Side-chain changes in a minibinder against a TlpA family protein disulfide reductase

The target was a TlpA family protein disulfide reductase from Algoriphagus.

Target sequence: MKKTTLLILAILASYCFSMGQSNPSIPPAALEKLINTWRENTLGLPIGDKFPEFEFVDLEGNKTDYKDLKDKLIILNTWFVGCTGCKEEEENLKQLTEEFKDREDIVFLSFAMSSPQKIERYFSKRGDFGYQTARVDREWVNDTLKITLSPTHYIIKDGILVEQITMPISETFFLDWYRNRILEFLAEA

Starting binder sequence: NDDKLTEEQMRQLLKIFLRIFKGFPFDDNGPSYAMEADSDEGKKQLEEIRLAFLKAILELYKGNQ

Backbone model:
Amino acid sequence: MKKTTLLILAILASYCFSMGQSNPSIPPAALEKLINTWRENTLGLPIGDKFPEFEFVDLEGNKTDYKDLKDKLIILNTWFVGCTGCKEEEENLKQLTEEFKDREDIVFLSFAMSSPQKIERYFSKRGDFGYQTARVDREWVNDTLKITLSPTHYIIKDGILVEQITMPISETFFLDWYRNRILEFLAEA
Amino acid sequence: NDDKLTEEQMRQLLKIFLRIFKGFPFDDNGPSYAMEADSDEGKKQLEEIRLAFLKAILELYKGNQ
Repeated sequence: MKKTTLLILAILASYCFSMGQSNPSIPPAALEKLINTWRENTLGLPIGDKFPEFEFVDLEGNKTDYKDLKDKLIILNTWFVGCTGCKEEEENLKQLTEEFKDREDIVFLSFAMSSPQKIERYFSKRGDFGYQTARVDREWVNDTLKITLSPTHYIIKDGILVEQITMPISETFFLDWYRNRILEFLAEA
Repeated sequence: NDDKLTEEQMRQLLKIFLRIFKGFPFDDNGPSYAMEADSDEGKKQLEEIRLAFLKAILELYKGNQ
């Protein structure tokens, strides 16, 4: 049974190599089930737990005081230079930050598991994606956040982890879902 | 029915699946995948997500037998 299923998937995937250009809308209920499947298979910290306290020092050495974050919805990601999915979502993340740029109750923070010089060189070539970026040790992400996949996205509200998903925001309906998820938590404030 | 996929929607999700994962779940020799693992544990998690997502696409599709 499982081998037959895998063979069918291989055949279907081969057919999907074609230049099919149409992208029909995915039913919202189906999308929600797909997102839930992805969320349920994300390893990390338990959703609903207090998120670990952190210091945020950007690439220029500017420190964000944790007190200044406590009344804001924190949109966080973890990524590294060379991560293909991280690269593929950057345009969508930039669009997202632009849409929220005039709000003072939300902050977009990024932990990059790469050297500051490598990050700066990368951004000089591609532009940044509108998040404030700090360098972080991969060991800290692995050991404290329990994350071994990138990109991973987090929403932190009142110090509580309310969303955590290892999913590239590379498709329009993933971006639309993430925007709506953010708006839901902003409305609760 | 609100959560069921048509054949065309399933095919489009499979194209997106291939783009995100850049290959079949068992193809260890393919190019780098959209999500990146940084350890053997991460590679196992990536495979579990890949298979679970693909299974979910197929289960949302009805009447394909």

All structures and effects on binding were computational predictions, and none was measured.

The first trial made D38E in the binder's loop between its helices. D38 lay against target R138 and T148, with a salt bridge to R138, a hydrogen bond to target N142 and a backbone hydrogen bond to T148. The variant ranked about level with its parent (the best design so far), which was retained. Glutamate kept the salt bridge but lost the bonds to N142 and T148. New contacts elsewhere, including binder L13 with target F173, may have offset the loss.

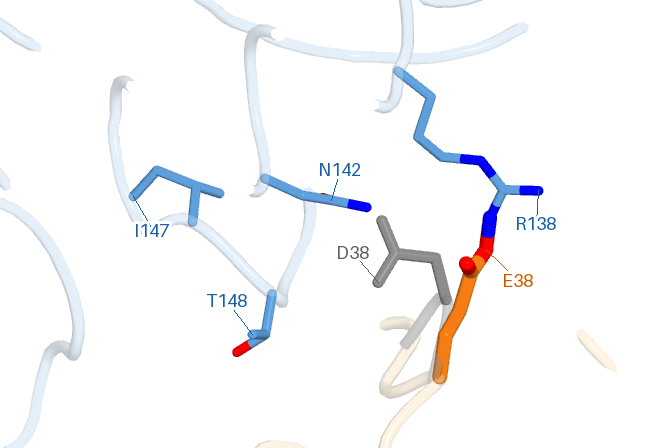
D38E, with the old side chain in gray, the new one in orange and target R138, N142, I147 and T148 in blue. Each close-up shows one of several predicted models, with close polar atoms joined by dashes; the text goes by what most predictions agree on, which may be fewer bonds.

Trial 2 made L13F+L54A. Binder L13, in the first helix, touched target I26 and L34, while binder L54, in the second, touched target L9. Predicted binding was weaker, and the pair was dropped. Phenylalanine met target A30 and L34 but no longer I26, alanine only grazed L9, and binder D3 lost its salt bridge to target K33. Either a poorly fitting ring or the reduced nonpolar surface at position 54 could have been responsible.

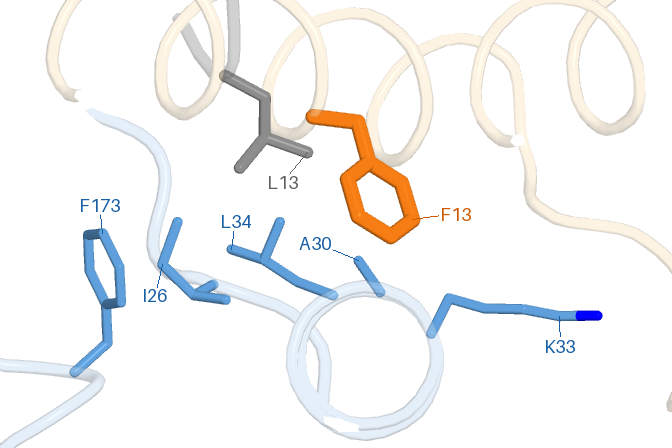
L13F beside target I26, A30, K33, L34 and F173.

In trial 3, A34H+E36Q altered the binder's central loop. A34 shared a backbone hydrogen bond with target G85, and E36 rested against target F80 and C83 while hydrogen bonding to T84 and S150. The pair was computed to be neutral and was not adopted. Histidine kept the backbone bond and added a hydrogen bond to target E88. Glutamine exchanged the bonds to T84 for one to the backbone of target G82, so gains and losses may have balanced.

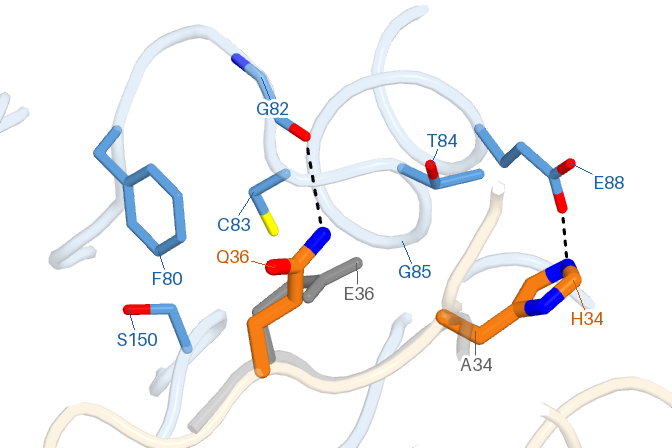
A34H+E36Q among target F80, G82, C83, T84, G85, E88 and S150.

Trial 4 made R19S+F24I. In the binder's first helix, R19 formed a salt bridge with target E171, and F24 in the following loop touched target L9. The variant underperformed in silico, so the parent stayed. Neither new residue held a lasting contact, and binder I20 lost touch with target F174. Both side chains were plausibly too short to reach the former partners, although their effects were not separated.

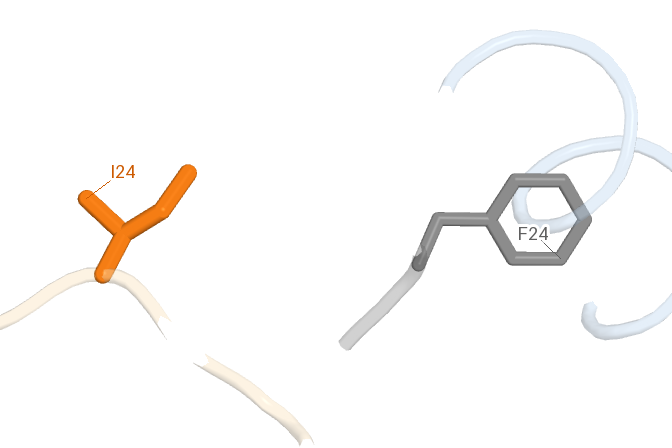
F24I, with the old binder overlaid on the new pose and no target residue near enough to draw.

Trial 5 combined I16H+A34N. Binder I16, in the first helix, lay against target E171 and F173, and binder A34 had its backbone bond to target G85. This design ranked lower and was set aside. Histidine hydrogen bonded to E171 but left F173, while asparagine touched target T84 without the G85 bond. Binder I20 again lost target F174. A polar bond may have been a poor substitute for nonpolar contact with these aromatic residues, but the loop change could also have contributed.

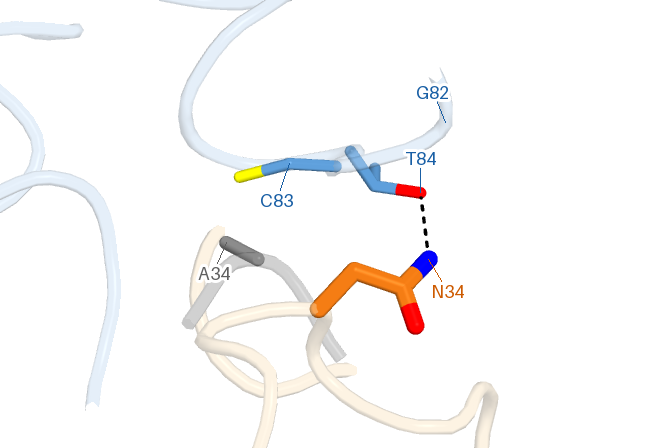
A34N near target G82, C83 and T84, with the old binder overlaid on the new pose.

Trial 6 made D3G+Q9M near the binder's N terminus. D3, in the opening loop, touched target A29 and formed a salt bridge with K33. Binder Q9, in the first helix, touched target P27 and hydrogen bonded to the backbone of S25. The pair was computed to be unfavorable and was discarded. Glycine made no persistent contact, and methionine kept only P27. The lost polar interactions probably outweighed the gains, which included a salt bridge from binder E59 to target K33.

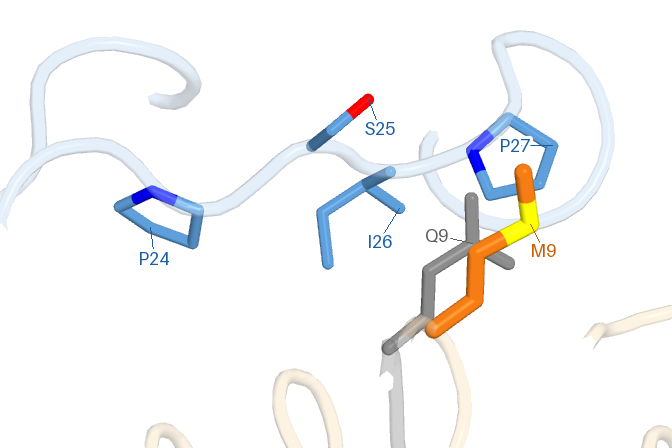
Q9M alongside target P24, S25, I26 and P27.

Trial 7 tested L5Q alone, at a binder loop position that only brushed target I26, P27 and A30. The variant ranked below the parent and was not kept. Glutamine found no stable partner, and binder D3 lost its contacts with target A29 and K33. Leucine may therefore have helped hold the N terminus near this nonpolar patch despite its light contact.

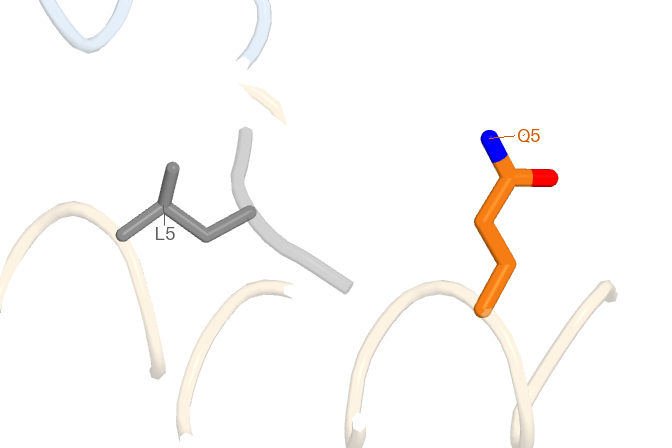
L5Q, with the old binder overlaid on the new pose and no target residue within drawing distance.

In trial 8, E41N replaced a residue of the binder's second helix that grazed target T148. Predicted binding was essentially unchanged, and the parent was retained. Asparagine made no consistent contact, which suggested that the glutamate and its charge had contributed little.

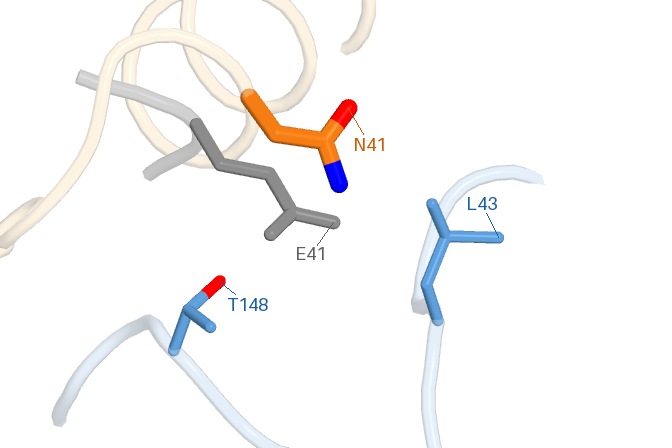
E41N near target L43 and T148.

Trial 9 made E8Q+L60I. Binder E8, in the first helix, had marginal contact with target P24, and binder L60, in the second, sat against target A30 and L34. The design underperformed in silico and was dropped. Glutamine met P24 more closely and hydrogen bonded to target S22. Isoleucine, however, touched target K33 in place of L34, and binder D3 lost its salt bridge. The beta-branched side chain may have fitted this target helix less well, though it was not tested alone.

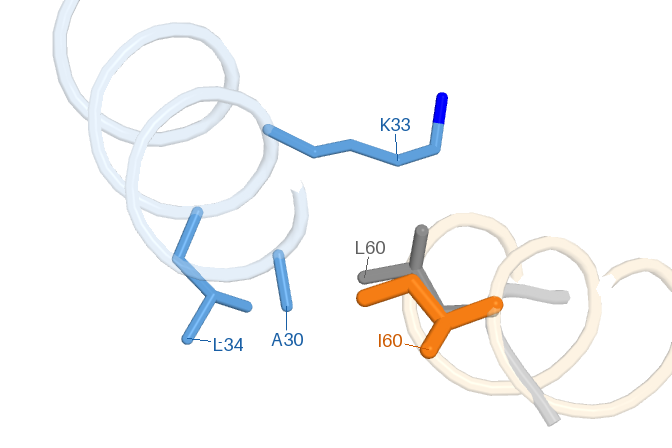
L60I beside target A30, K33 and L34.

Trial 10 made E48Q+A56K in the binder's second helix, where E48 grazed target N41 and A56 touched target T37. The variant outperformed the parent in silico and replaced it. Glutamine remained marginal, whereas lysine reached target L34 as well as T37, and binder E8 settled against target P24. The long aliphatic stem of lysine probably covered surface that alanine could not, but removal of the charge at position 48 may also have mattered.

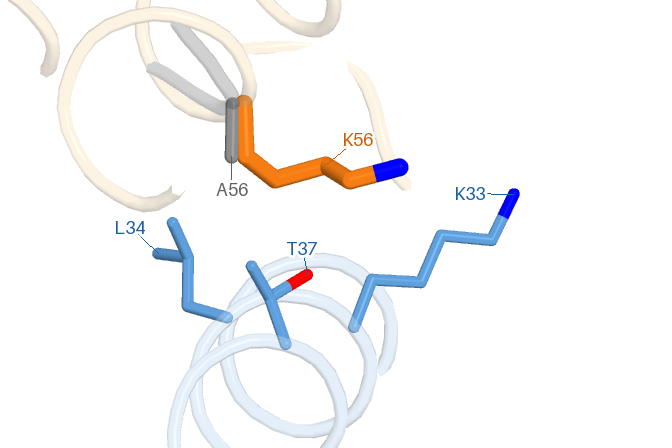
A56K beside target K33, L34 and T37.

Trial 11 applied E8V+M35G to this new parent. Binder E8 touched target P24, and binder M35, in the central loop, lay against target W38, T166 and P168. The ranking hardly moved, and neither change was carried forward. Valine had no lasting contact, and glycine only skimmed target S150 and P151. Binder Y33 gained contact with target T84 and E88, so the loop may have adjusted to compensate for the missing methionine.

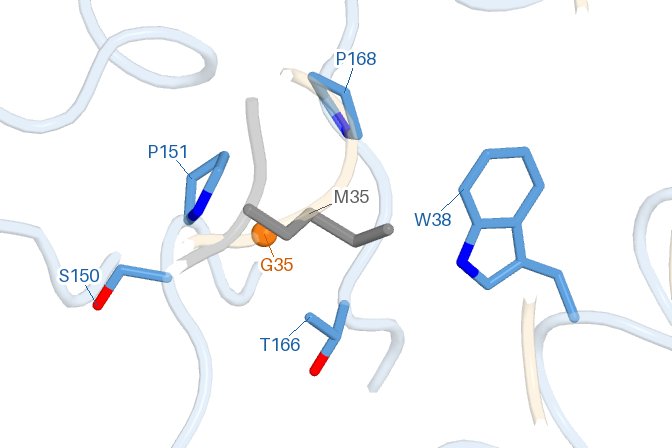
M35G with target W38, S150, P151, T166 and P168.

Trial 12 made the single loop change A34L, where the binder's alanine had offered only its backbone bond to target G85. Predicted binding was stronger, and the variant became the parent. Leucine gave up that bond but nestled against target T84, G85, E88 and P168. A larger nonpolar side chain apparently filled space left open by alanine. The more polar histidine and asparagine had not reached P168, although each had been tested alongside another change.

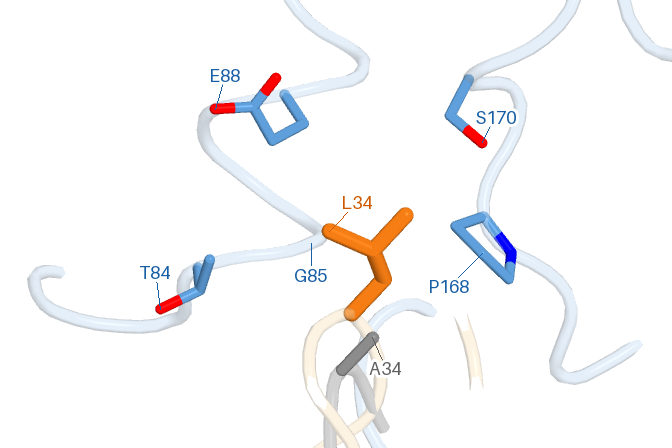
A34L among target T84, G85, E88, P168 and S170.

Trial 13 made R50I+A52Y in the binder's second helix. R50 had no regular target partner, and A52 lightly touched target T37 and N41. The variant ranked far lower and was rejected. Isoleucine made no steady contact, while tyrosine leaned on target N41. Despite some new contacts elsewhere, binder L13 lost target L34, and binder I20 lost target W38 and P168. The bulky ring may have displaced the binder from this hydrophobic surface, but an effect of removing the arginine could not be excluded.

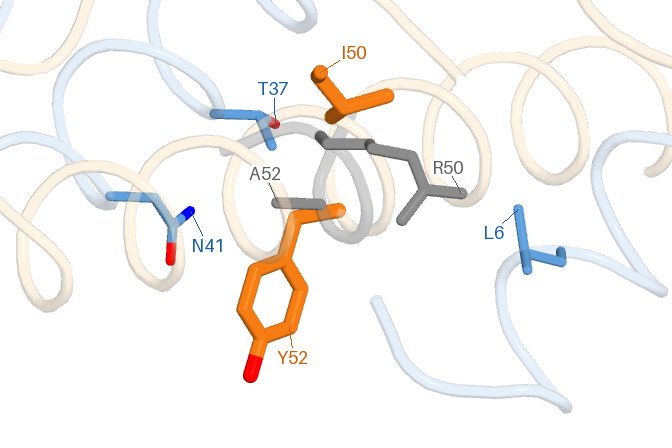
R50I+A52Y with target L6, T37 and N41.

In trial 14, F21V+L34V changed binder F21, which touched target W38 from the first helix, and binder L34, which met target T84, G85, E88 and P168. Predicted binding was far weaker, and the parent stood. The binder shifted on the target. Its V21 still touched W38, but its V34 now lay against target L149, and binder D38 lost its contact and backbone bond with target T148. The smaller side chains plausibly failed to support the original placement, with neither change isolated as the cause.

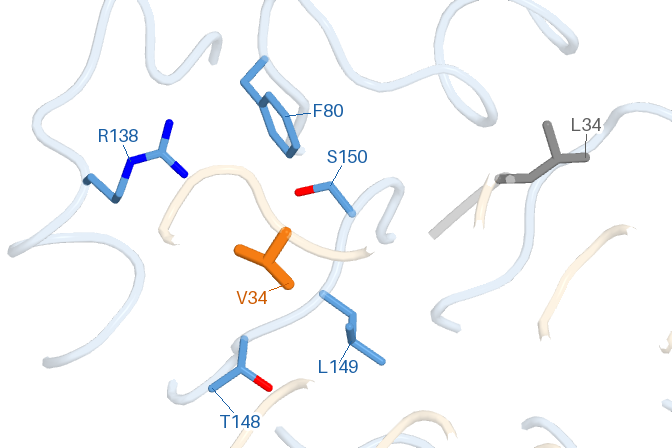
L34V with target F80, R138, T148, L149 and S150, and the old binder overlaid on the new pose.

Trial 15 made Q12H+L51F. Binder Q12, in the first helix, touched target N23, while binder L51, in the second, had no persistent target contact. The pair was computed to be favorable and was carried forward. Histidine lay against target N23 and P24, and phenylalanine gained no partner. Elsewhere, binder L18 met target I11 and binder S32 hydrogen bonded to target T84, while binder R19 lost its salt bridge to target E171. Contact between the histidine and proline rings may have helped, but the contacts did not clearly explain the gain.

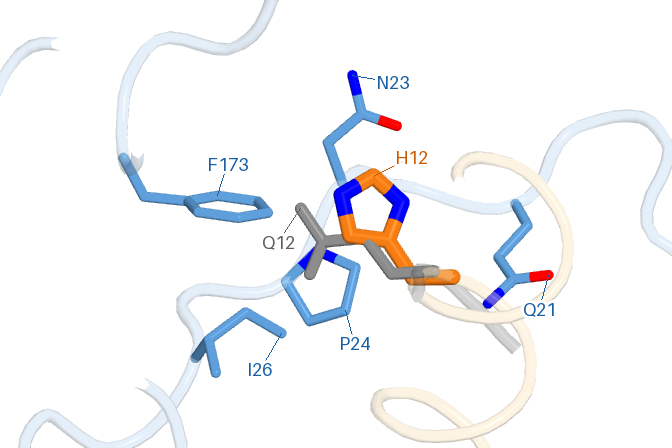
Q12H near target Q21, N23, P24, I26 and F173.

Trial 16 made Q45R+I49Q in the binder's second helix. Q45 touched target L43, and I49 rested against target W38 and N41. The variant underperformed in silico and was not adopted. Arginine added hydrogen bonds to the backbone of target L43 and K146 and contact with L149, and glutamine kept the isoleucine's neighbors. Placing a polar amide against tryptophan may have cost more than the new bonds returned, though either change could have been responsible.

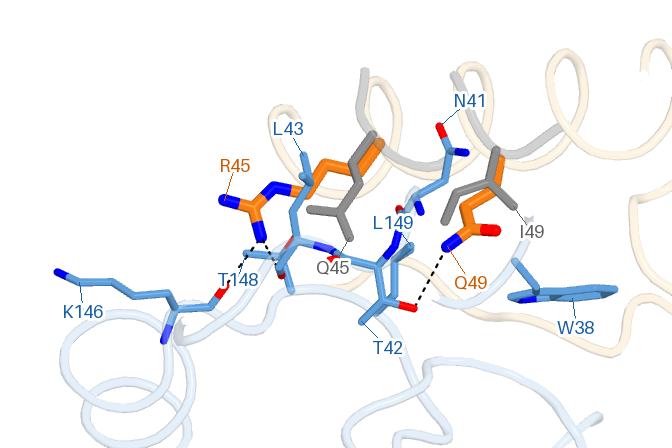
Q45R+I49Q with target W38, N41, L43, K146 and L149.

The best design overall came from trial 15 and carried Q12H+A34L+E48Q+L51F+A56K. It ranked far higher than the starting design, and its interface was predicted with confidence.

Final binder sequence: NDDKLTEEQMRHLLKIFLRIFKGFPFDDNGPSYLMEADSDEGKKQLEQIRFAFLKKILELYKGNQ

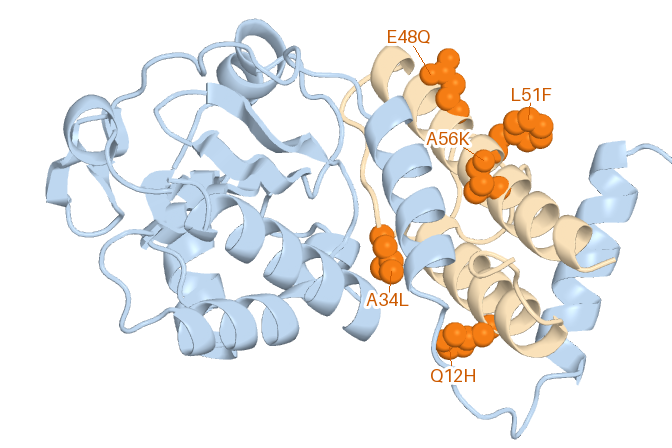
The whole final complex, with the target in pale blue, the binder in pale orange and side chains that differ from the start as orange spheres.

Overall, the predictions favored a binder that covered target I26, L34, W38, P168, F173 and F174 with nonpolar side chains, supplied here by binder L13, I16, I20, F21, I49, F53 and L60. Leucine at binder position 34, reaching from target T84 to P168, was the only gain isolated by a single change. Lysine at binder position 56 and histidine at 12 extended the contact surface, but each was favored only as part of a pair. Polar anchors surrounded this core, notably binder D3 with target K33, binder Q9 with the backbone of target S25, and an acidic residue at binder position 38 with target R138. Binder position 41 tolerated substitution, as did 35 and 36 within paired changes.

The predictions disfavored a polar replacement for binder L5, and every variant that lost the D3 salt bridge. On the less direct evidence of paired changes, they also argued against polar residues at binder positions 16 and 49, shorter side chains at 19 and 24, and reshaping the leucines at 13 and 60. The combinations most strongly disfavored were those that disturbed the binder's seating on the target: tyrosine at 52 with isoleucine at 50, and valine at both 21 and 34.